The target is the S4 RNA-binding domain of tyrosine--tRNA ligase from Rhizobium meliloti.

Target sequence: LGLLTLLVRAGLAASNGEARRHVQGGAVRINDDQVSDERRVIGSGDVTGDGVIKLSLGKKKHLLVRPV

Starting nanobody, numbered sequentially along the chain: DVQLVESGGGLVQPGGSLRLSCAASGFISSINAMGWFRQAPGKEREFIGAIFRSDGLTYYAVSEKGRFTISRDNSKNTLYLQMNSLRPEDTAVYYCAASTKRLVIIPLYREYDYWGQGTLVTVSS

This is the structural model for those sequences.
């Protein structure tokens, strides 16, 4: 699943264009690590020891995601 | 397809406890996650918690910290919600939901493909 698609599906961006701008602006984190590559693919390899992936936009918007 | 049927709702005094059940039937092998949501009159549907089929891992909304427990009985294909220390603000229709998605954004109700009809819980002050 592509990062931009995930951001739109999560309701953190209204479009792929908006999602791309968030990534380019440095506002997006995966498991608290900033992501600058808009082509990043999110999957089971991103799961932490807690069994989830933390998706963040800015300092206040966080969602837990789980691939299965 | 999948059918979900909630039961166990009713009237309970503040401070009381109640256990809700959700029986799953049909093509249940397609379910990857199940969860509980609730909707109070005039409010949006609120995430309570979820459990994943593969390993039984559970997640709870921060607001329900410590009062509610999700469990399951795989032999009966039944999901439970144990609610303790109930308050009048817990009055709502409680829904069981299931997701067949291979990646789930855990608190988002749109991520859940199947829904029960709901069971009413009333906490009378």

All structures and binding effects described here come from computation, not from experiment.

Trial 1: What happens with L57N and Y59L in the binder's CDR2? L57 only grazes target D50, G51 and R66, while Y59 hydrogen-bonds to the D50 backbone and rests on target V52.

Result: The pair is predicted to impair binding. N57 makes no lasting contact, and L59 lies against target V52 and L64. Losing the tyrosine's hydrogen bond is a plausible cause, though either substitution could contribute.

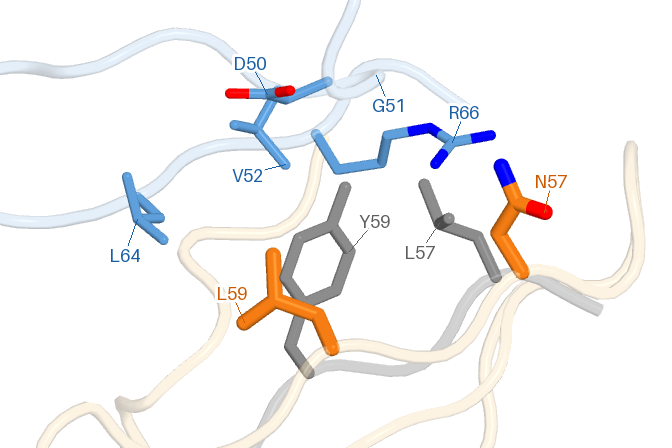
L57N and Y59L near target D50, V52 and L64, with old side chains in gray, new ones in orange and target residues in blue. Only one of the repeated predictions is pictured each time, with dashes for its possible hydrogen bonds; the text follows the consensus of the predictions, so the two can differ.

Trial 2: How do two acids, F52E and Y59D, fare in CDR2? Binder F52 sits against target R66 and V68, and Y59 engages target D50 and V52.

Result: The modelled interaction gets much weaker, and the binder cannot be placed reliably. Removing both rings probably costs packing, and D59 may repel target D50.

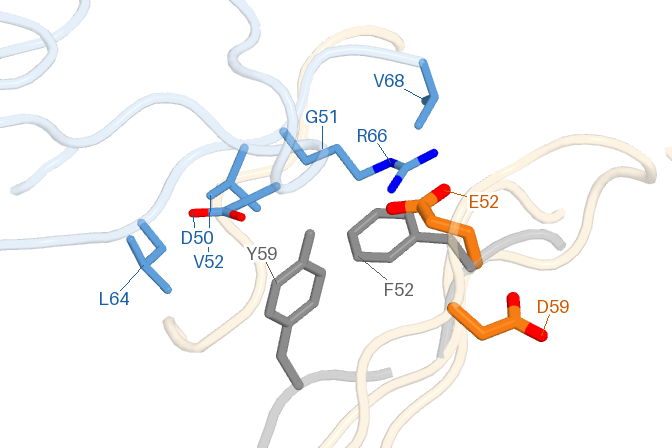
F52E and Y59D, overlaid on the earlier design's pose, near target D50, V52, R66 and V68.

Trial 3: Does it matter where a side chain branches, as with L103I in CDR3? The leucine nestles against target L1, V65 and P67, and its backbone hydrogen-bonds to target R9.

Result: The predicted effect is negative. Isoleucine keeps the other contacts but loses V65, suggesting that branching nearer the backbone fits this hydrophobic patch less well.

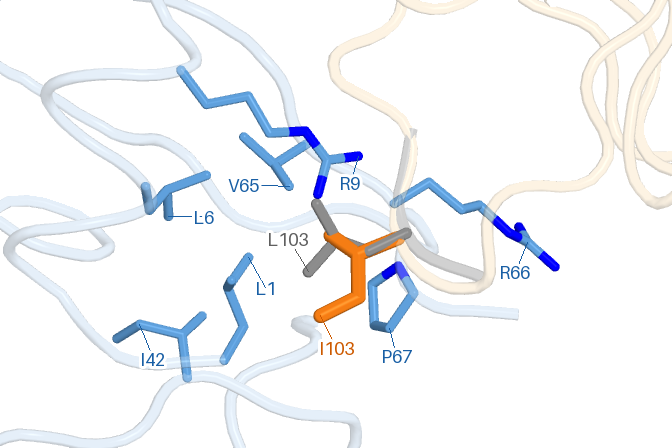
L103I beside target L1, R9, V65 and P67.

Trial 4: What do I105F and E111M do to CDR3? Binder I105 lies among target L6, R9, A10, L63 and V65, where helix meets strand, and E111 forms a salt bridge with R9.

Result: They are predicted to diminish binding sharply, and no trustworthy pose emerges. The ring may crowd the site and methionine cannot make the salt bridge, but these effects are not separated.

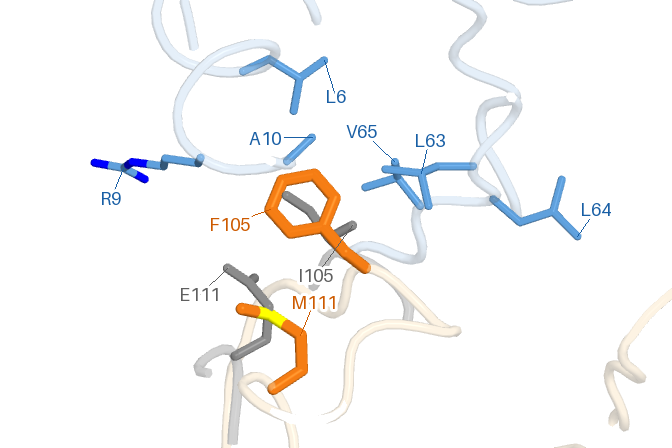
I105F and E111M with target L6, R9, A10, L63 and V65.

Trial 5: What about an aromatic ring in CDR3, with L103F? It replaces the leucine that touches target L1, V65 and P67.

Result: The variant is far inferior by the score. Its placement is too uncertain to read contacts from, but phenylalanine may be too bulky or rigid for this patch.

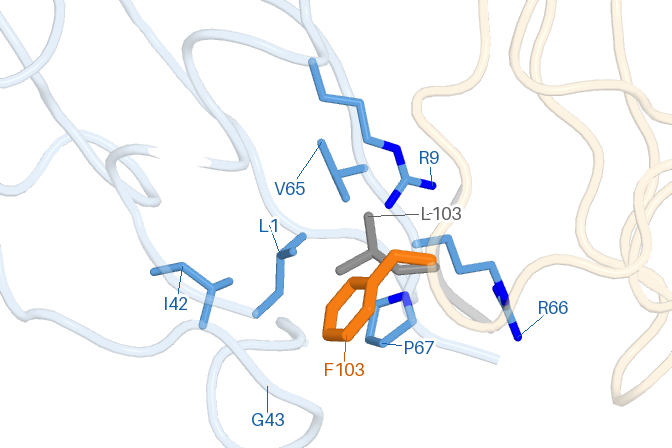
L103F among target L1, V65 and P67.

Trial 6: How does the same exchange play out in CDR2, as L57F? Binder L57 makes only glancing contact with target D50, G51 and R66.

Result: Predicted binding is essentially unchanged, so the starting design remains the baseline. F57 settles on target V52 and R66, but binder Y59 gives up V52 and its D50 hydrogen bond while picking up target L64. The gains and losses may cancel.

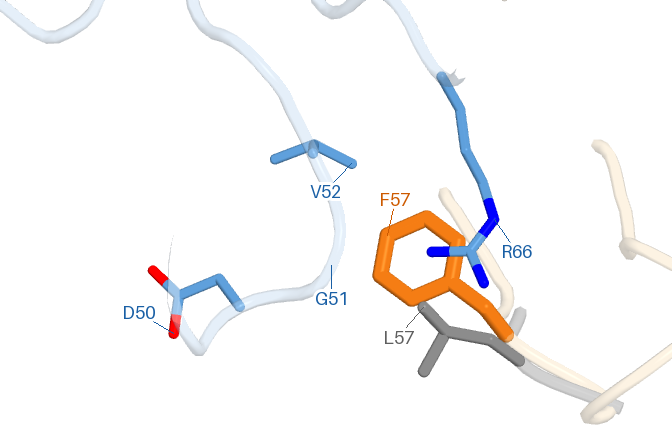
L57F next to target D50, G51, V52 and R66.

Trial 7: What comes of pairing G56A in CDR2 with L103F in CDR3? Binder G56 has no stable contact with the target, whereas L103 covers target L1, V65 and P67.

Result: The predicted effect is strongly negative, with no dependable pose. L103F behaves this way alone, so the trial says little about G56A.

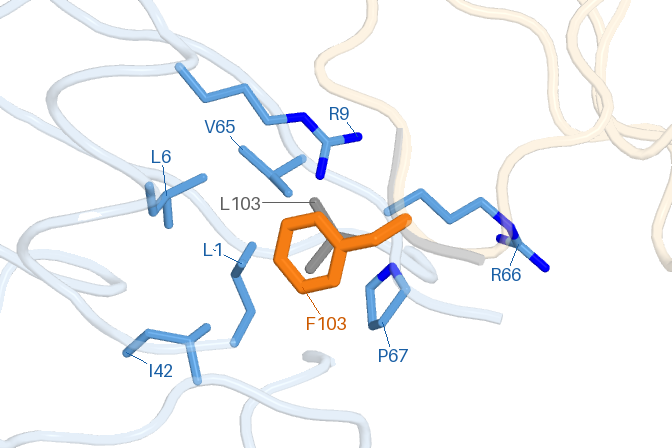
L103F with target L1, R9, V65 and P67.

Trial 8: What do two amide side chains bring, with S54N in CDR2 and P107Q in CDR3? Binder S54 just brushes target R66, and P107 skims target L63 and L64.

Result: The pair is predicted to improve binding and joins the baseline. N54 hydrogen-bonds to R66, while Q107 lies along L63 and L64 and hydrogen-bonds to the L64 backbone. These additions seem to outweigh binder I105 losing touch with target V65, though neither substitution can take the credit alone.

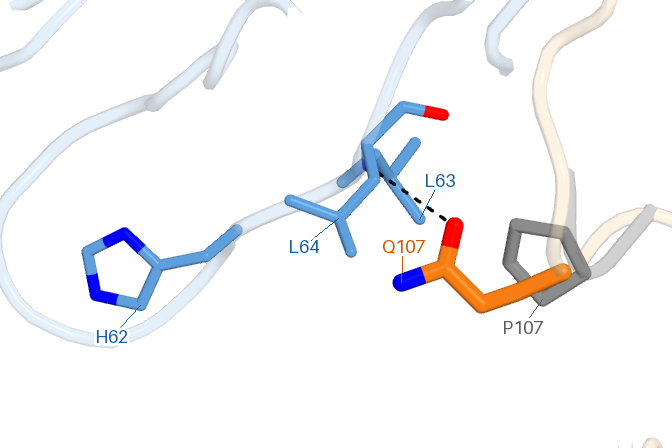
P107Q beside target H62, L63 and L64.

Trial 9: How does a smaller, polar residue do in CDR2, with L57T? In the new baseline, binder L57 has only a faint contact with target D50.

Result: The modelled interaction gets stronger, and L57T is carried forward. Threonine merely grazes target R66, so the contacts do not explain the gain.

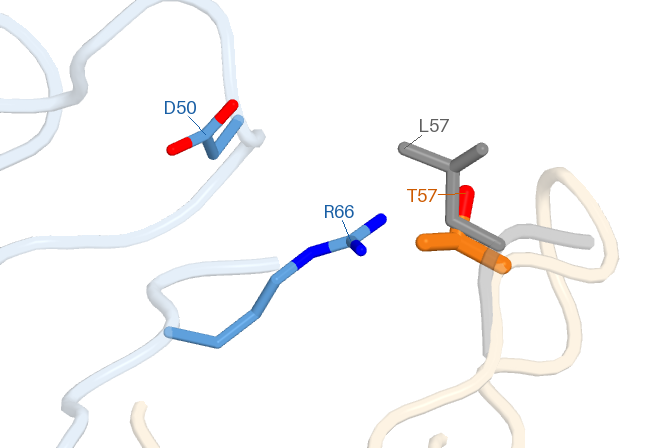
L57T near target D50 and R66.

Trial 10: What if Q107L trades an amide for a hydrocarbon in CDR3? Binder Q107 rests on target L63 and L64 and hydrogen-bonds to the L64 backbone.

Result: This is predicted to impair binding severely. Leucine hardly reaches L64 and has no side-chain group for hydrogen bonding, which likely accounts for part of the drop. Contacts also shift elsewhere: among other changes, binder Y59 loses hydrogen bonds to target D50 and R66, while T57 gains one to R66.

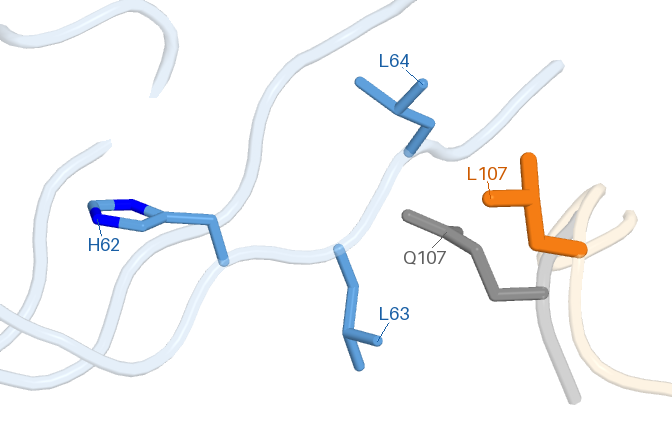
Q107L alongside target H62, L63 and L64.

Trial 11: What about the opposite exchange in CDR3, L103Q? The leucine's side chain meets target L1, V65 and P67.

Result: The modelled interaction gets far weaker. Glutamine retains L1, P67 and the backbone hydrogen bond to target R9 but loses V65, and binder F52 parts from target V68. A polar amide is probably a poor match for these nonpolar neighbours.

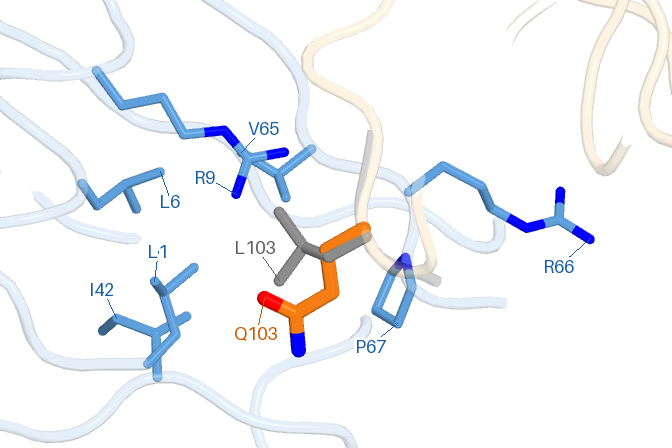
L103Q among target L1, R9, V65 and P67.

Trial 12: How does CDR3 respond to I105V with Q107M? Binder I105 currently contacts target L6, R9, A10 and L63, and Q107 lies on L63 and L64, hydrogen-bonding to the latter.

Result: The combination is predicted to diminish binding greatly. The shorter V105 reaches only A10 and L63, while M107 keeps the packing without the hydrogen bond. Binder Y59 also loses target D50, V52 and R66, and new packing elsewhere apparently fails to compensate. Either substitution could be responsible.

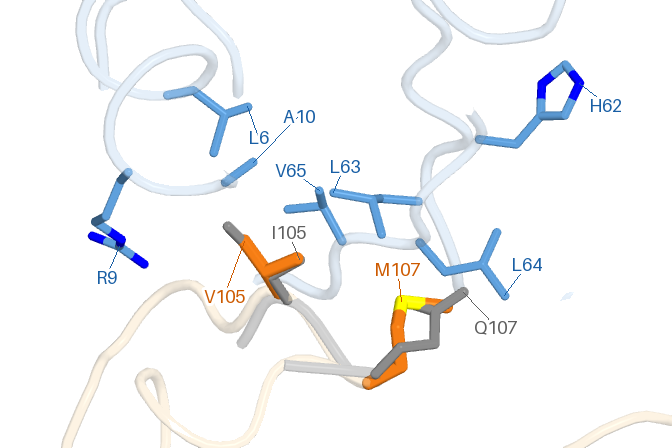
I105V and Q107M with target L6, R9, A10, L63 and L64.

Trial 13: What is the effect of two beta-branched residues in CDR3, L103I and L108V? Binder L103 touches target L1, V65 and P67, and L108 leans on target A10 and L63.

Result: The variant is about level by the score, and the baseline stays. I103 again misses V65, V108 touches only A10, and binder E111 gains packing against target R9. Since L103I alone is unfavorable in trial 3, L108V may be offsetting it.

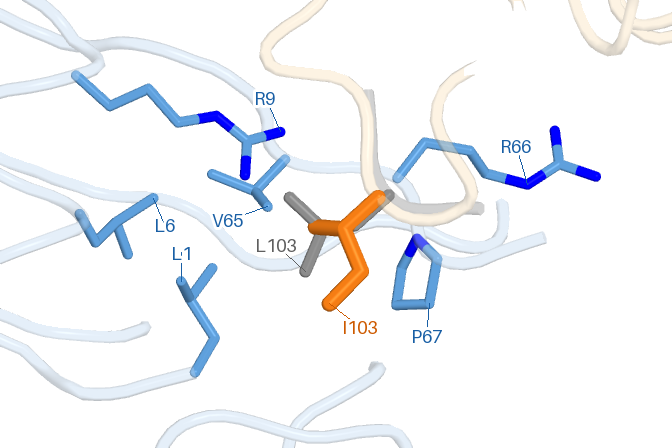
L103I near target L1, R9, V65 and P67.

Trial 14: What does a negative charge do in CDR3, with L103D? The leucine lies on target L1, V65 and P67, its backbone bonded to target R9.

Result: The predicted effect is large and negative. Aspartate keeps only L1 and the R9 bond. Binder F52 also loses target V68, and Y59 its hydrogen bonds. A short, charged side chain likely covers the patch poorly and is costly to remove from water.

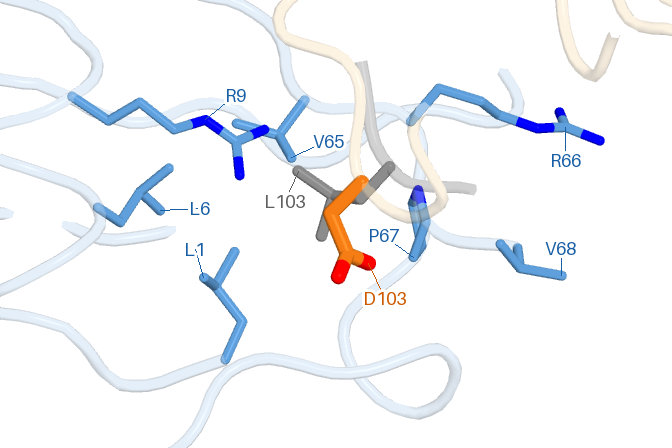
L103D beside target L1, R9, V65 and P67.

Trial 15: How does L108V behave by itself? This CDR3 leucine sits against target A10 and L63.

Result: It is predicted to boost binding and enters the baseline. Valine keeps both contacts, and binder E111 adds packing to its salt bridge with target R9. The smaller side chain may let that pair settle closer. The outcome also supports the idea that opposing effects cancel in trial 13.

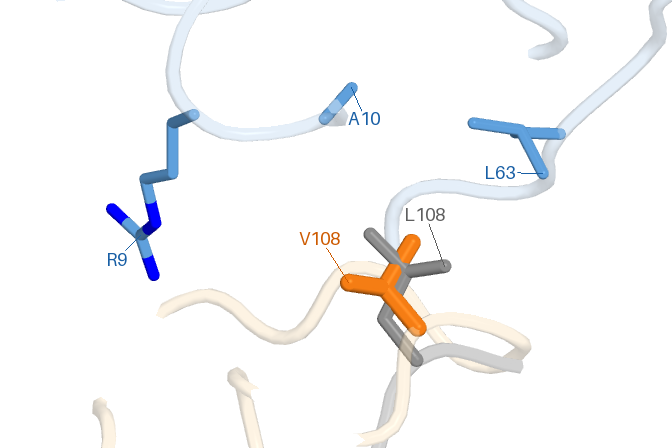
L108V with target R9, A10 and L63.

Trial 16: What happens when Y59T keeps a hydroxyl in CDR2 but drops the ring? Binder Y59 rests on target V52 and hydrogen-bonds to target R66 and the D50 backbone.

Result: The variant is markedly inferior by the score. T59 only skims target V52 and L64, and a new hydrogen bond from binder T57 to R66 does not make up the difference. Threonine is probably too short to reach the tyrosine's partners.

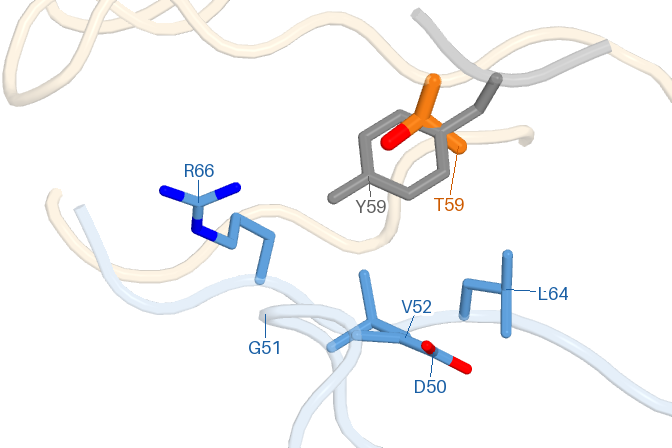
Y59T near target D50, V52, L64 and R66.

Trial 17: What follows from Y59K in CDR2 with I105W in CDR3? Binder Y59 engages target D50, V52 and R66, and in this baseline I105 touches target L6, R9, A10, L63 and V65.

Result: The modelled interaction gets much weaker, and the binder's position is uncertain. Tryptophan may overfill its site, and lysine brings a positive charge near R66, but their shares of the loss are unknown.

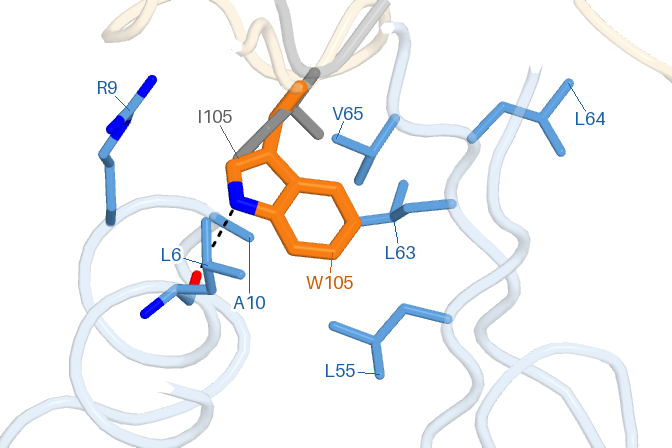
I105W among target L6, R9, A10, L63 and V65.

The best design overall carries S54N, L57T, P107Q and L108V, and is predicted to bind far better than the starting nanobody, with a confidently modelled interface.

Final sequence: DVQLVESGGGLVQPGGSLRLSCAASGFISSINAMGWFRQAPGKEREFIGAIFRNDGTTYYAVSEKGRFTISRDNSKNTLYLQMNSLRPEDTAVYYCAASTKRLVIIQVYREYDYWGQGTLVTVSS

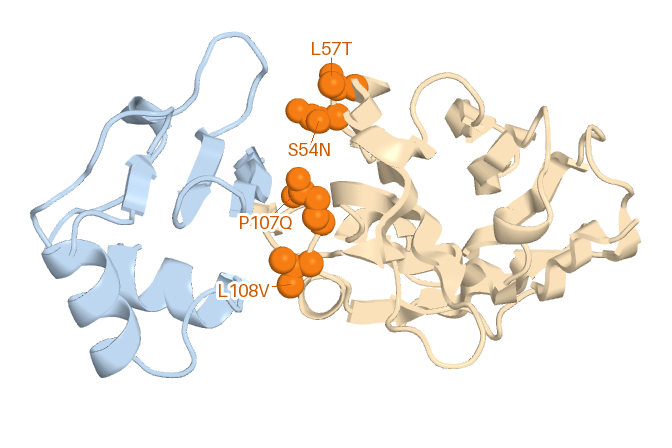
The whole final complex, with the target in pale blue, the binder in pale orange and the side chains changed by S54N, L57T, P107Q and L108V as orange spheres.

For this target, the predictions favor a CDR3 that runs along the target's C-terminal strand, with binder R102, V104 and I106 making backbone hydrogen bonds to target V68, R66 and L64. Medium-sized aliphatic side chains fill in beside it: leucine at binder position 103 for target L1, V65 and P67, isoleucine at 105 between helix and strand, and valine at 108 on target A10 and L63. Glutamine at 107 offers both packing and a hydrogen bond to the target backbone, while binder E111 pairs with target R9.

In CDR2, the predictions favor surrounding target R66 with the ring of F52, the amide of N54, the charge of D55 and a tyrosine at 59 that also reaches target D50 and V52. Threonine is preferred at binder position 57, for reasons the contacts leave open.

They argue against aromatic, polar or acidic residues at binder position 103, where even isoleucine falls short, and against replacing Y59 or making 107 nonpolar. Larger or smaller residues at 105 also look risky, although these appear only alongside other substitutions.